Scientist: How does a nanobody grip a mostly helical surface where small side chains and exposed backbone lie beside hydrophobic patches and charges of both signs? The target is an HTH arsR-type domain-containing protein from Micrococcales.

Target sequence: MVFGANPLRGAIIRLLALNPEGMTSGAIQRELNTTYQTVFRHLQEMESTGIVTSDAGEKRQGQRVIYVLDSSALRAALHGYEAYLLGG

Starting nanobody: QVQLVESGGGVVQAGGSLRLSCAASGSISGANIEAWYRQAPGNVRRLVAAISSTGTVINYEDSVRGRFTISRDNAENTVSLQMNSLKPEDTAIYYCNVFNPRAFPDLTSGSWGQGTQVTVSS

Folding the sequences together gives this model.
Amino acid sequence: MVFGANPLRGAIIRLLALNPEGMTSGAIQRELNTTYQTVFRHLQEMESTGIVTSDAGEKRQGQRVIYVLDSSALRAALHGYEAYLLGG
Amino acid sequence: QVQLVESGGGVVQAGGSLRLSCAASGSISGANIEAWYRQAPGNVRRLVAAISSTGTVINYEDSVRGRFTISRDNAENTVSLQMNSLKPEDTAIYYCNVFNPRAFPDLTSGSWGQGTQVTVSS
């Protein structure tokens, strides 16, 4: 909805916001009816920002990774972007 | 590319203090958001504190407000987290993150440090 927004990334963020306990990538894939590879790439890219985080570093091979939205981090990013747009 | 190196972690008794530092190499513009996150065992990484590159504090996690202070030193290009009145529940790996809000909404412009362990014993 915002300038240049990737609709699938927005949908992932919204889905995680609606499920604050977190979701596996498989659950996200099923809810959004898309491919595993697509969901996984978006999650990995978003994790670099801290807006989406996970317990991947705590998991053994084969265990399901839980992805969670950090809403405070999202709010900080939105405020930073607003400031940038307004000349900050 | 920004490269981040955390330091200052260690073992401390409850009630004690530690100061974490994050040294950034490479170009950091005034538009970046700099933050400390922590990851407790079995949990996801969570935002602890965030500061703008101009020195304005953006946020503190409720459980650390009043005890932790995030600050920035422009001359040294470092971000620090002063942690006072430490509790066992503060035990975690602490990570530094830099995120460029100009890349919003692509959400792909962040960088992480390697992490530094903080252990608070009772």
């Amino acid at each position: 909805m915002v300038f240049g927004a990737n609709p699938l990334r927005g949908a992932i963020i919204r889905l995680l916001a609606l499920n604050p306990e977190g979701m596996t990538s498989g659950a996200i894939q099923r809810e959004l009816n898309t491919t595993y590879q697509t969901v996984f790439r978006h999650l990995q890219e978003m994790e670099s920002t801290g807006i989406v985080t996970s317990d991947a570093g705590e998991k053994r091979q084969g265990q399901r990774v839980i992805y969670v939205l950090d809403s405070s981090a999202l709010r900080a990013a939105l405020h930073g972007y607003e400031a940038y747009l307004l000349g900050g | 590319q920004v490269q981040l190196v955390e330091s200052g972690g260690g073992v401390v008794q409850a009630g004690g203090s530690l100061r974490l530092s994050c040294a950034a190499s490479g170009s950091i513009s005034g538009a970046n958001i700099e933050a400390w996150y922590r990851q407790a065992p079995g949990n996801v990484r969570r935002l602890v504190a965030a500061i703008s590159s101009t020195g304005t504090v953006i946020n503190y996690e409720d459980s650390v407000r009043g005890r932790f202070t995030i600050s920035r030193d422009n001359a040294e290009n470092t971000v620090s987290l002063q942690m006072n009145s430490l509790k066992p529940e503060d035990t975690a790996i602490y990570y530094c993150n830099v995120f460029n809000p100009r890349a919003f909404p692509d959400l792909t412009s962040g960088s992480w440090g390697q992490g530094t362990q903080v252990t608070v014993s009772s």

Colleague: It has to match both shape and polarity. All structures and binding changes here are computed, with none confirmed by measurement. Numbering runs sequentially along each chain, without an antibody scheme.

Scientist: Tell me whether mutating the binder's Phe99 to Val, Leu107 to Val and Thr108 to Ile affects binding. In CDR3, Phe99 rests on target Thr49 and Ala77, Leu107 on target Ile13 and Met46, and Thr108 on target Glu45.

Colleague: It seems to: predicted binding weakens, so the start remains the working design. No reliable pose emerges, though these beta-branched replacements may restrict the loop.

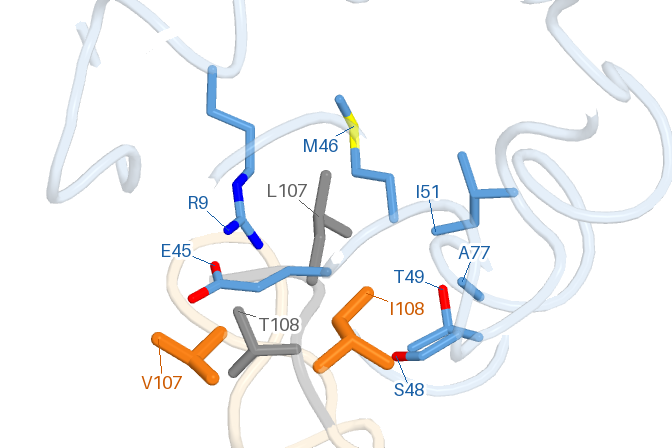
Leu107 to Val and Thr108 to Ile are shown near target Glu45 and Met46, with old side chains gray, new ones orange and target residues blue. Dashes in these pictures mark polar contacts in a single prediction; only those that persist from model to model count as bonds in the text.

Scientist: Would Ile58 to Leu, Arg102 to Val and Thr108 to Gly disrupt binding? Ile58 in CDR2 touches target Ala76, while the CDR3 pair touch target Tyr84 and Glu45, respectively.

Colleague: No, they enhance predicted binding, and all enter the working design. Leu58 lies against target Ala76, His79 and Gly80, with a backbone hydrogen bond to His79. Val102 meets target Tyr81 and Tyr84, and the Gly108 backbone bonds to target Ser48. A closer fit to both helices may explain it, but no mutation is isolated.

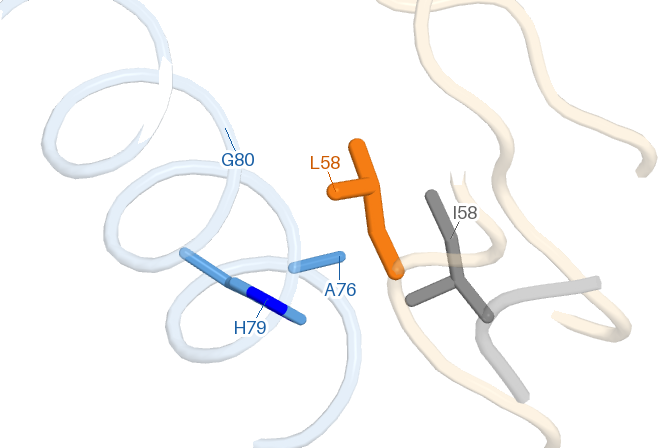
Ile58 to Leu is shown beside target Ala76, His79 and Gly80.

Scientist: Are Thr54 to Arg, Pro105 to Leu and Leu107 to Gly predicted to strengthen or weaken binding? Thr54 in CDR2 grazes target Gly88. In CDR3, Pro105 now lacks a steady partner, and Leu107 only brushes target Arg9 and Thr49.

Colleague: Predicted to strengthen it greatly, and all are carried forward. Arg54 rests on target Gly88, Leu105 on target Ala5 and Tyr81, and the backbones of binder Gly107 and Ala103 hydrogen-bond to target Glu45 and Arg9, respectively. Perhaps glycine lets the loop settle closer while leucine covers nonpolar surface.

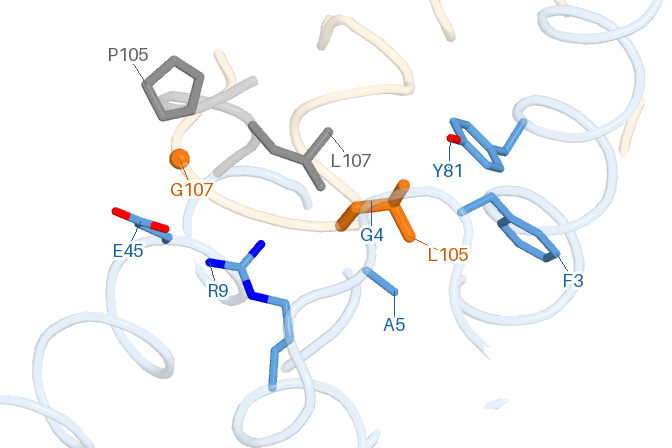
Pro105 to Leu and Leu107 to Gly are shown near target Ala5, Glu45 and Tyr81, with the old binder laid onto the new pose.

Scientist: After Arg54 to Thr, Leu58 to Ile and Gly107 to Leu, does binding go down? These reversions replace the residues contacting target Gly88, the helix around His79, and Glu45.

Colleague: Yes, predicted binding drops sharply, and the working design stands. There is no dependable pose to interpret, but the result suggests that at least one of the replaced residues matters.

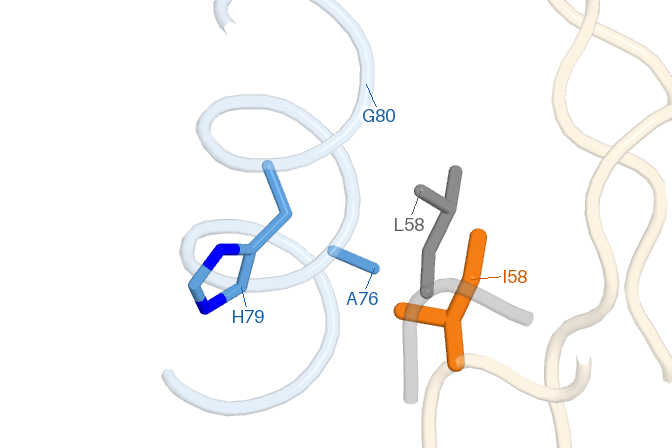
Leu58 to Ile is shown beside target Ala76, His79 and Gly80.

Scientist: Tell me whether Asn59 to Ser, Gly107 to Pro and Gly110 to Ser affect binding. Asn59 in CDR2 hydrogen-bonds to the backbone of target Ser72 and touches Ala76. The glycine backbones bond to target Glu45 and Ser48.

Colleague: They seem to: predicted binding weakens greatly. Ser59 only skims those partners, while Pro107 and Ser110 touch target Glu45 and Thr49 without the former bonds. Those losses may be responsible, since serine is shorter than asparagine and proline constrains the backbone.

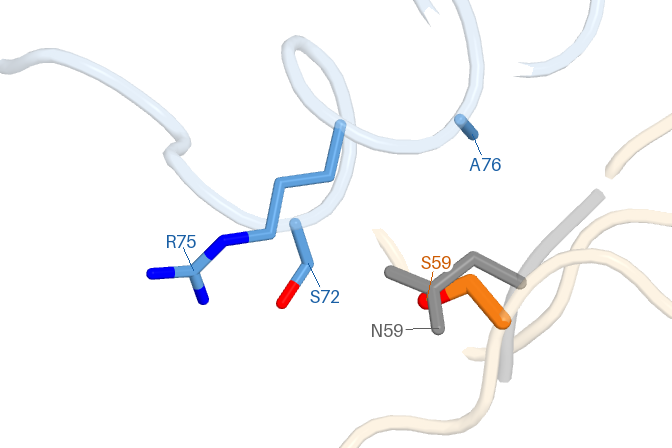
Asn59 to Ser is shown near target Ser72, Arg75 and Ala76.

Scientist: Would Arg54 to Thr, Asn97 to Thr and Phe99 to Ala disrupt binding? Arg54 touches target Gly88. In CDR3, Asn97 bonds to the backbone of target Ser48, and Phe99 leans on target Thr49.

Colleague: No, predicted binding looks about the same, and the working design is unchanged. Thr54 hardly reaches the target and Thr97 has no lasting contact, but Ala99 still meets target Thr49. The original side chains appear dispensable in this combination.

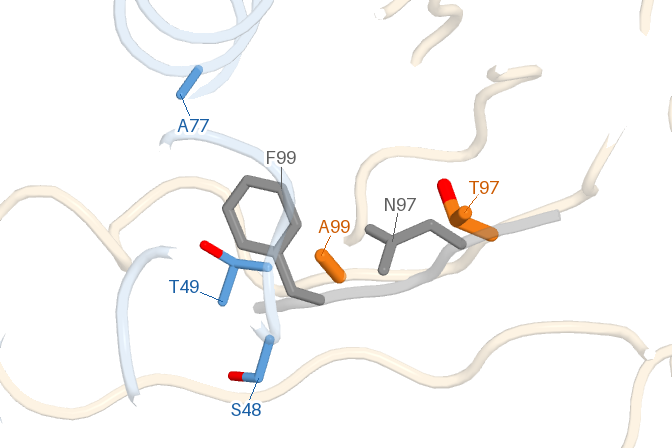
Phe99 to Ala and Asn97 to Thr are shown near target Ser48, Thr49 and Ala77.

Scientist: Are Phe99 to Glu, Asp106 to Ala and Gly107 to Leu predicted to strengthen or weaken binding? Phe99 touches target Thr49, and Gly107 bonds to target Glu45. Asp106 in CDR3 also sits near that like-charged glutamate, but hydrogen-bonds to target Asn6 and forms salt bridges with target Arg9 and Arg41.

Colleague: Predicted to weaken it severely, leaving no trustworthy pose. Alanine cannot pair with the arginines, a plausible cost, though the new glutamate or leucine could also contribute.

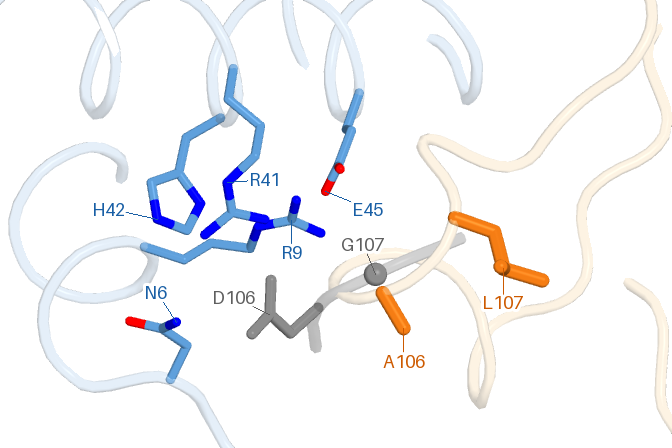
Asp106 to Ala and Gly107 to Leu are shown near target Arg9, Arg41 and Glu45, with the variant laid onto the earlier design's pose.

Scientist: After Arg54 to Thr, Leu58 to Ile and Ala103 to Phe, does binding go down? The CDR2 pair contact target Gly88 and the helix around His79, while the backbone of Ala103 in CDR3 bonds to target Arg9.

Colleague: Yes, steeply, in the prediction. Thr54 loses steady contact, and Ile58 lacks the bond to target His79. Phe103 touches target Arg9, Met46, Thr49 and Ile51, but its backbone bond is gone. Added hydrophobic contact apparently fails to offset the losses.

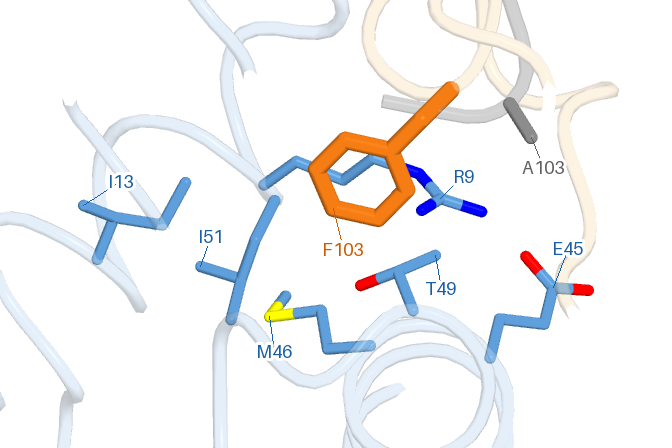
Ala103 to Phe is shown among target Arg9, Met46, Thr49 and Ile51.

Scientist: Tell me whether Ile33 to Trp, Thr56 to Glu and Asn59 to Thr affect binding. Ile33 in CDR1 covers target Ala77 and Gly80, Thr56 in CDR2 grazes target His79, and Asn59 bonds to target Ser72.

Colleague: They seem to: modelled binding is much weaker. Trp33 shifts to target Ala76 and Ala77, and Glu56 gains a hydrogen bond to target His79, but Thr59 loses the bond to target Ser72. The bulky indole may hold neighbouring binder residues off the helix.

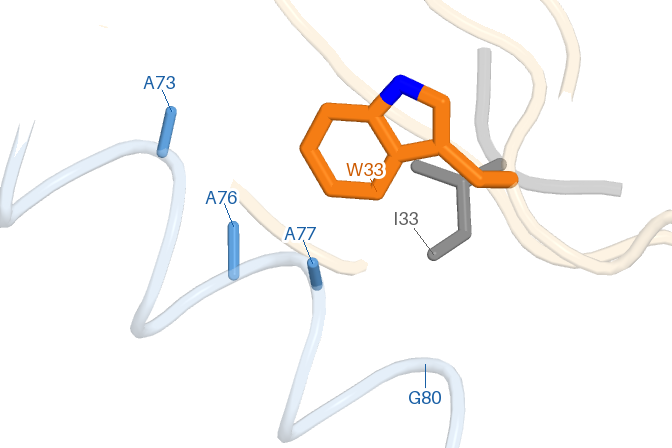
Ile33 to Trp is shown against target Ala76, Ala77 and Gly80.

Scientist: Would Leu58 to Tyr, Pro101 to Val and Gly110 to Lys disrupt binding? Leu58 and Gly110 make backbone bonds to target His79 and Ser48, and Pro101 in CDR3 sits against target Tyr81 and Tyr84.

Colleague: Yes, predicted binding is badly disrupted. Tyr58 keeps the packing without the bond, Val101 trades target Tyr84 for Gly80, and Lys110 retains its backbone bond. Binder Ala103 and Asp106 lose hydrogen bonds too, suggesting that CDR3 shifts.

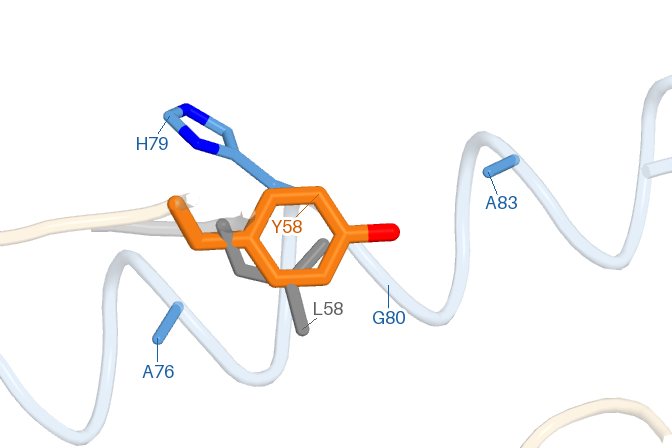
Leu58 to Tyr is shown beside target Ala76, His79 and Gly80.

Scientist: Are Arg54 to Lys, Leu58 to Tyr and Leu105 to Ile predicted to strengthen or weaken binding? Arg54 touches target Gly88, Leu58 the target helix around His79, and Leu105 target Ala5 and Tyr81.

Colleague: Predicted to weaken it greatly, although each replacement keeps the same packing partners. Tyr58 again lacks the backbone bond to target His79, which may matter, but the contacts explain so large a drop poorly.

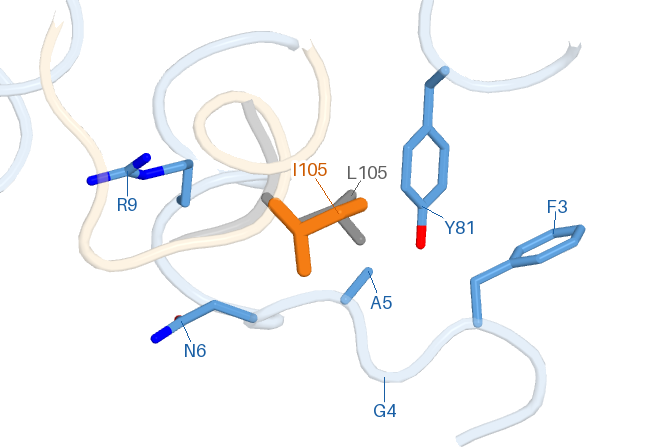
Leu105 to Ile is shown near target Ala5 and Tyr81.

Scientist: After Asn59 to Asp, Gly110 to Glu and Ser111 to Ala, does binding go down? Asn59 bonds to target Ser72, and Gly110 to target Ser48, which Ser111 in CDR3 just brushes.

Colleague: Yes, predicted binding falls a long way, and the pose is uncertain. One possible cause is that aspartate's side chain cannot donate a hydrogen bond to a backbone carbonyl as asparagine's can.

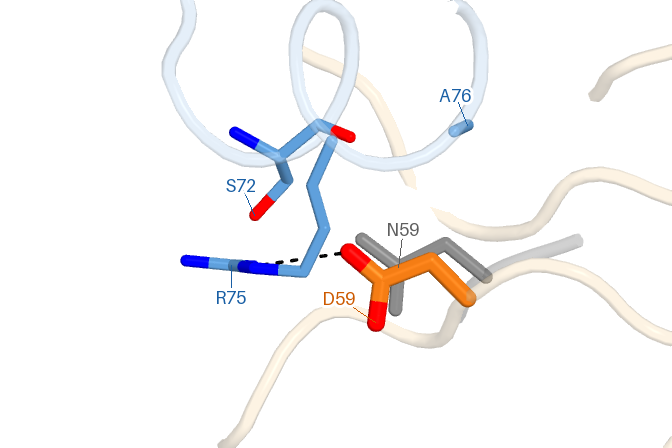
Asn59 to Asp is shown near target Ser72, Arg75 and Ala76.

Scientist: Tell me whether Leu58 to Ser, Asp106 to Gln and Gly108 to Arg affect binding. Leu58 lies by target His79, Asp106 pairs with target Arg9 and Arg41, and Gly108 now only skims target Glu45 and Ser48.

Colleague: They seem to: computed binding weakens drastically. Neither Ser58 nor Gln106 holds a steady contact, and Arg108 merely grazes target Glu45 and Thr49. Losing both nonpolar packing and charge pairing probably contributes.

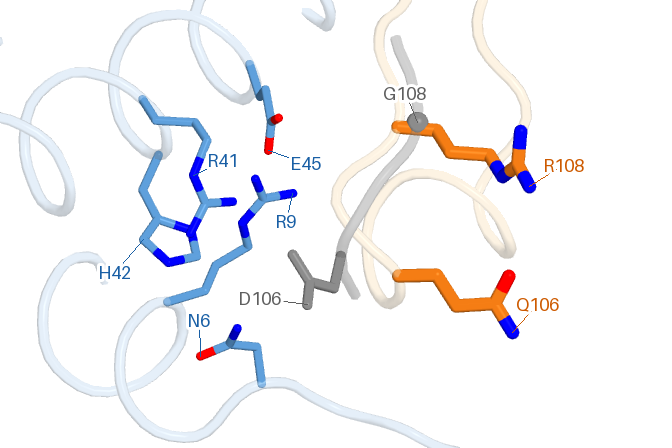
Asp106 to Gln and Gly108 to Arg are shown near target Arg9, Arg41 and Glu45.

Scientist: Would Ala31 to Arg, Pro101 to Phe and Gly110 to Asp disrupt binding? Ala31 in CDR1 lightly touches target Tyr84 and Gly88, Pro101 meets target Tyr81 and Tyr84, and Gly110 bonds to target Ser48.

Colleague: Yes, predicted binding suffers heavily. Every mutation in this trial adds bulk, so crowding is possible, but without a credible pose that remains a guess.

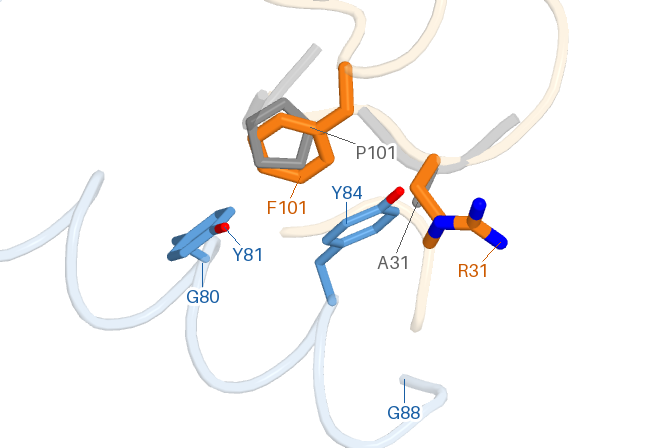
Pro101 to Phe and Ala31 to Arg are shown near target Tyr81, Tyr84 and Gly88, with the variant laid onto the earlier design's pose.

Scientist: Are Ile33 to Arg, Asn59 to Asp and Gly108 to Ser predicted to strengthen or weaken binding? Ile33 covers target Ala77 and Gly80, Asn59 engages target Ser72 and Ala76, and Gly108 brushes target Glu45 and Ser48.

Colleague: Predicted to weaken it sharply. Ser108 rests on target Glu45, but Arg33 only grazes target Thr49, and Asp59 scarcely reaches the former partners. Charged groups probably suit this alanine-rich helix face poorly.

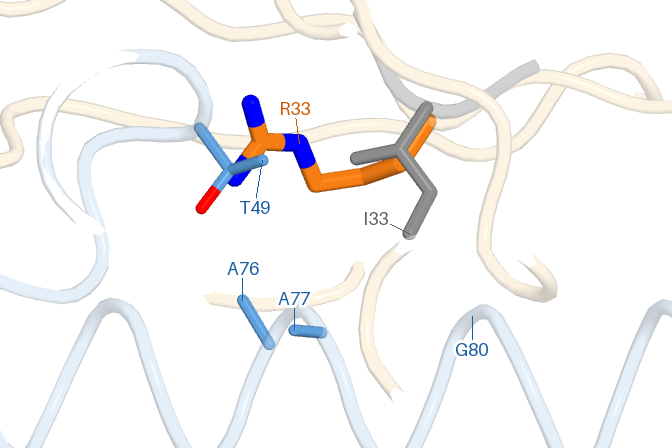
Ile33 to Arg is shown near target Thr49, Ala77 and Gly80.

Scientist: After Arg54 to Leu, Asn59 to Asp and Gly110 to Tyr, does binding go down? Their present target partners include Gly88, Ser72 and Ser48, respectively.

Colleague: Yes, predicted binding is far lower, with no convincing pose. Losing asparagine's donor or glycine's compactness could explain it, but this trial cannot separate the mutations.

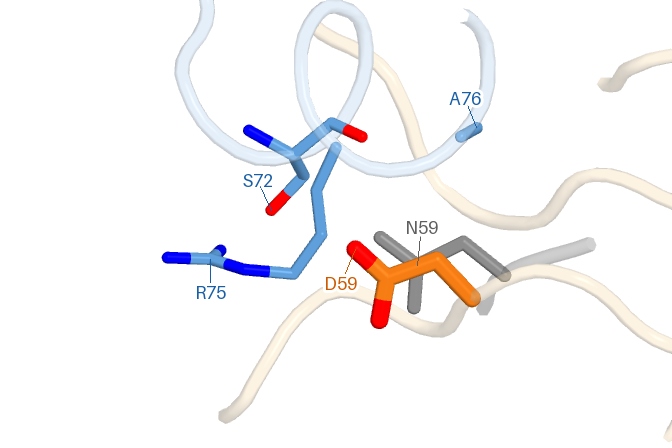
Asn59 to Asp is shown beside target Ser72, Arg75 and Ala76.

Scientist: Tell me whether Ile28 to Leu, Gly30 to Asp and Ser109 to Gly affect binding. The CDR1 pair have no stable target contact, and Ser109 in CDR3 skims target Ser48 and Thr49.

Colleague: They seem to: predicted binding weakens. Leu28 stays unengaged, Asp30 brushes target Tyr84, and Gly109 makes only faint contacts. Binder Ala103 loses its bond to target Arg9, and binder Phe104 leaves target Leu74, so the effect may come indirectly through loop shape.

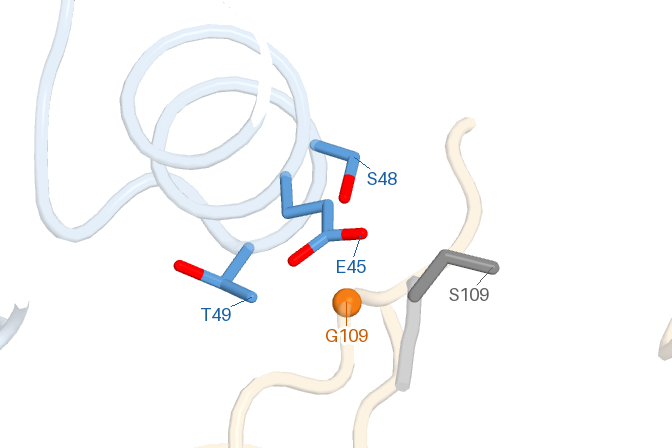
Ser109 to Gly is shown near target Glu45, Ser48 and Thr49.

Scientist: Which design comes out best?

Colleague: The working design from the third trial, predicted to bind far better than the start. It carries Thr54 to Arg, Ile58 to Leu, Arg102 to Val, Pro105 to Leu, Leu107 to Gly and Thr108 to Gly.

Final sequence: QVQLVESGGGVVQAGGSLRLSCAASGSISGANIEAWYRQAPGNVRRLVAAISSRGTVLNYEDSVRGRFTISRDNAENTVSLQMNSLKPEDTAIYYCNVFNPVAFLDGGSGSWGQGTQVTVSS

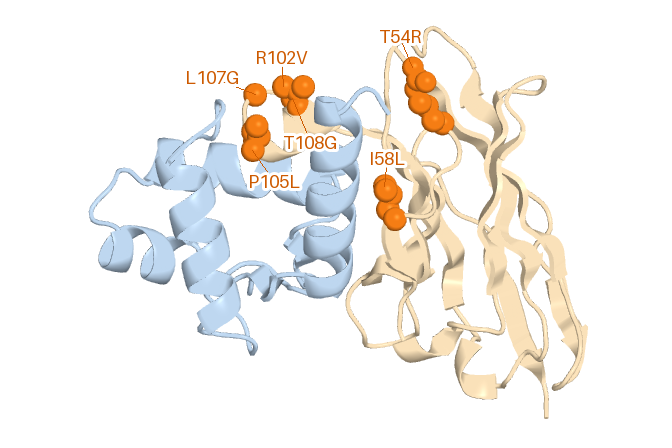
The whole final complex shows the target in pale blue and the binder in pale orange, with side chains that differ from the start as orange spheres.

Scientist: What does this target want from a binder?

Colleague: The predictions favor moderately sized nonpolar side chains along the target helix from Ala76 to Tyr84, supplied by binder Ile33, Leu58, Pro101, Val102 and Leu105. Binder Phe104 puts an aromatic ring against target Ile51, Leu74, Ala77 and Leu78. The favored polar partners are an amide at binder position 59 for the backbone of target Ser72, and a carboxylate at 106 for target Arg9 and Arg41. Glycines at binder 107, 108 and 110 seem to let CDR3 approach target Glu45 and Ser48. The binder's framework residues Tyr37, Arg45, Leu47 and Trp112 add hydrogen bonds, though no trial varies them.

Binder positions 54, 97 and 99 appear to tolerate some smaller, neutral side chains. The predictions disfavor bulk or charge at 33, replacing Leu58, Asn59 or Asp106, and enlarging Ala103 or those glycines. Because the mutations come in groups, each of these preferences remains an inference.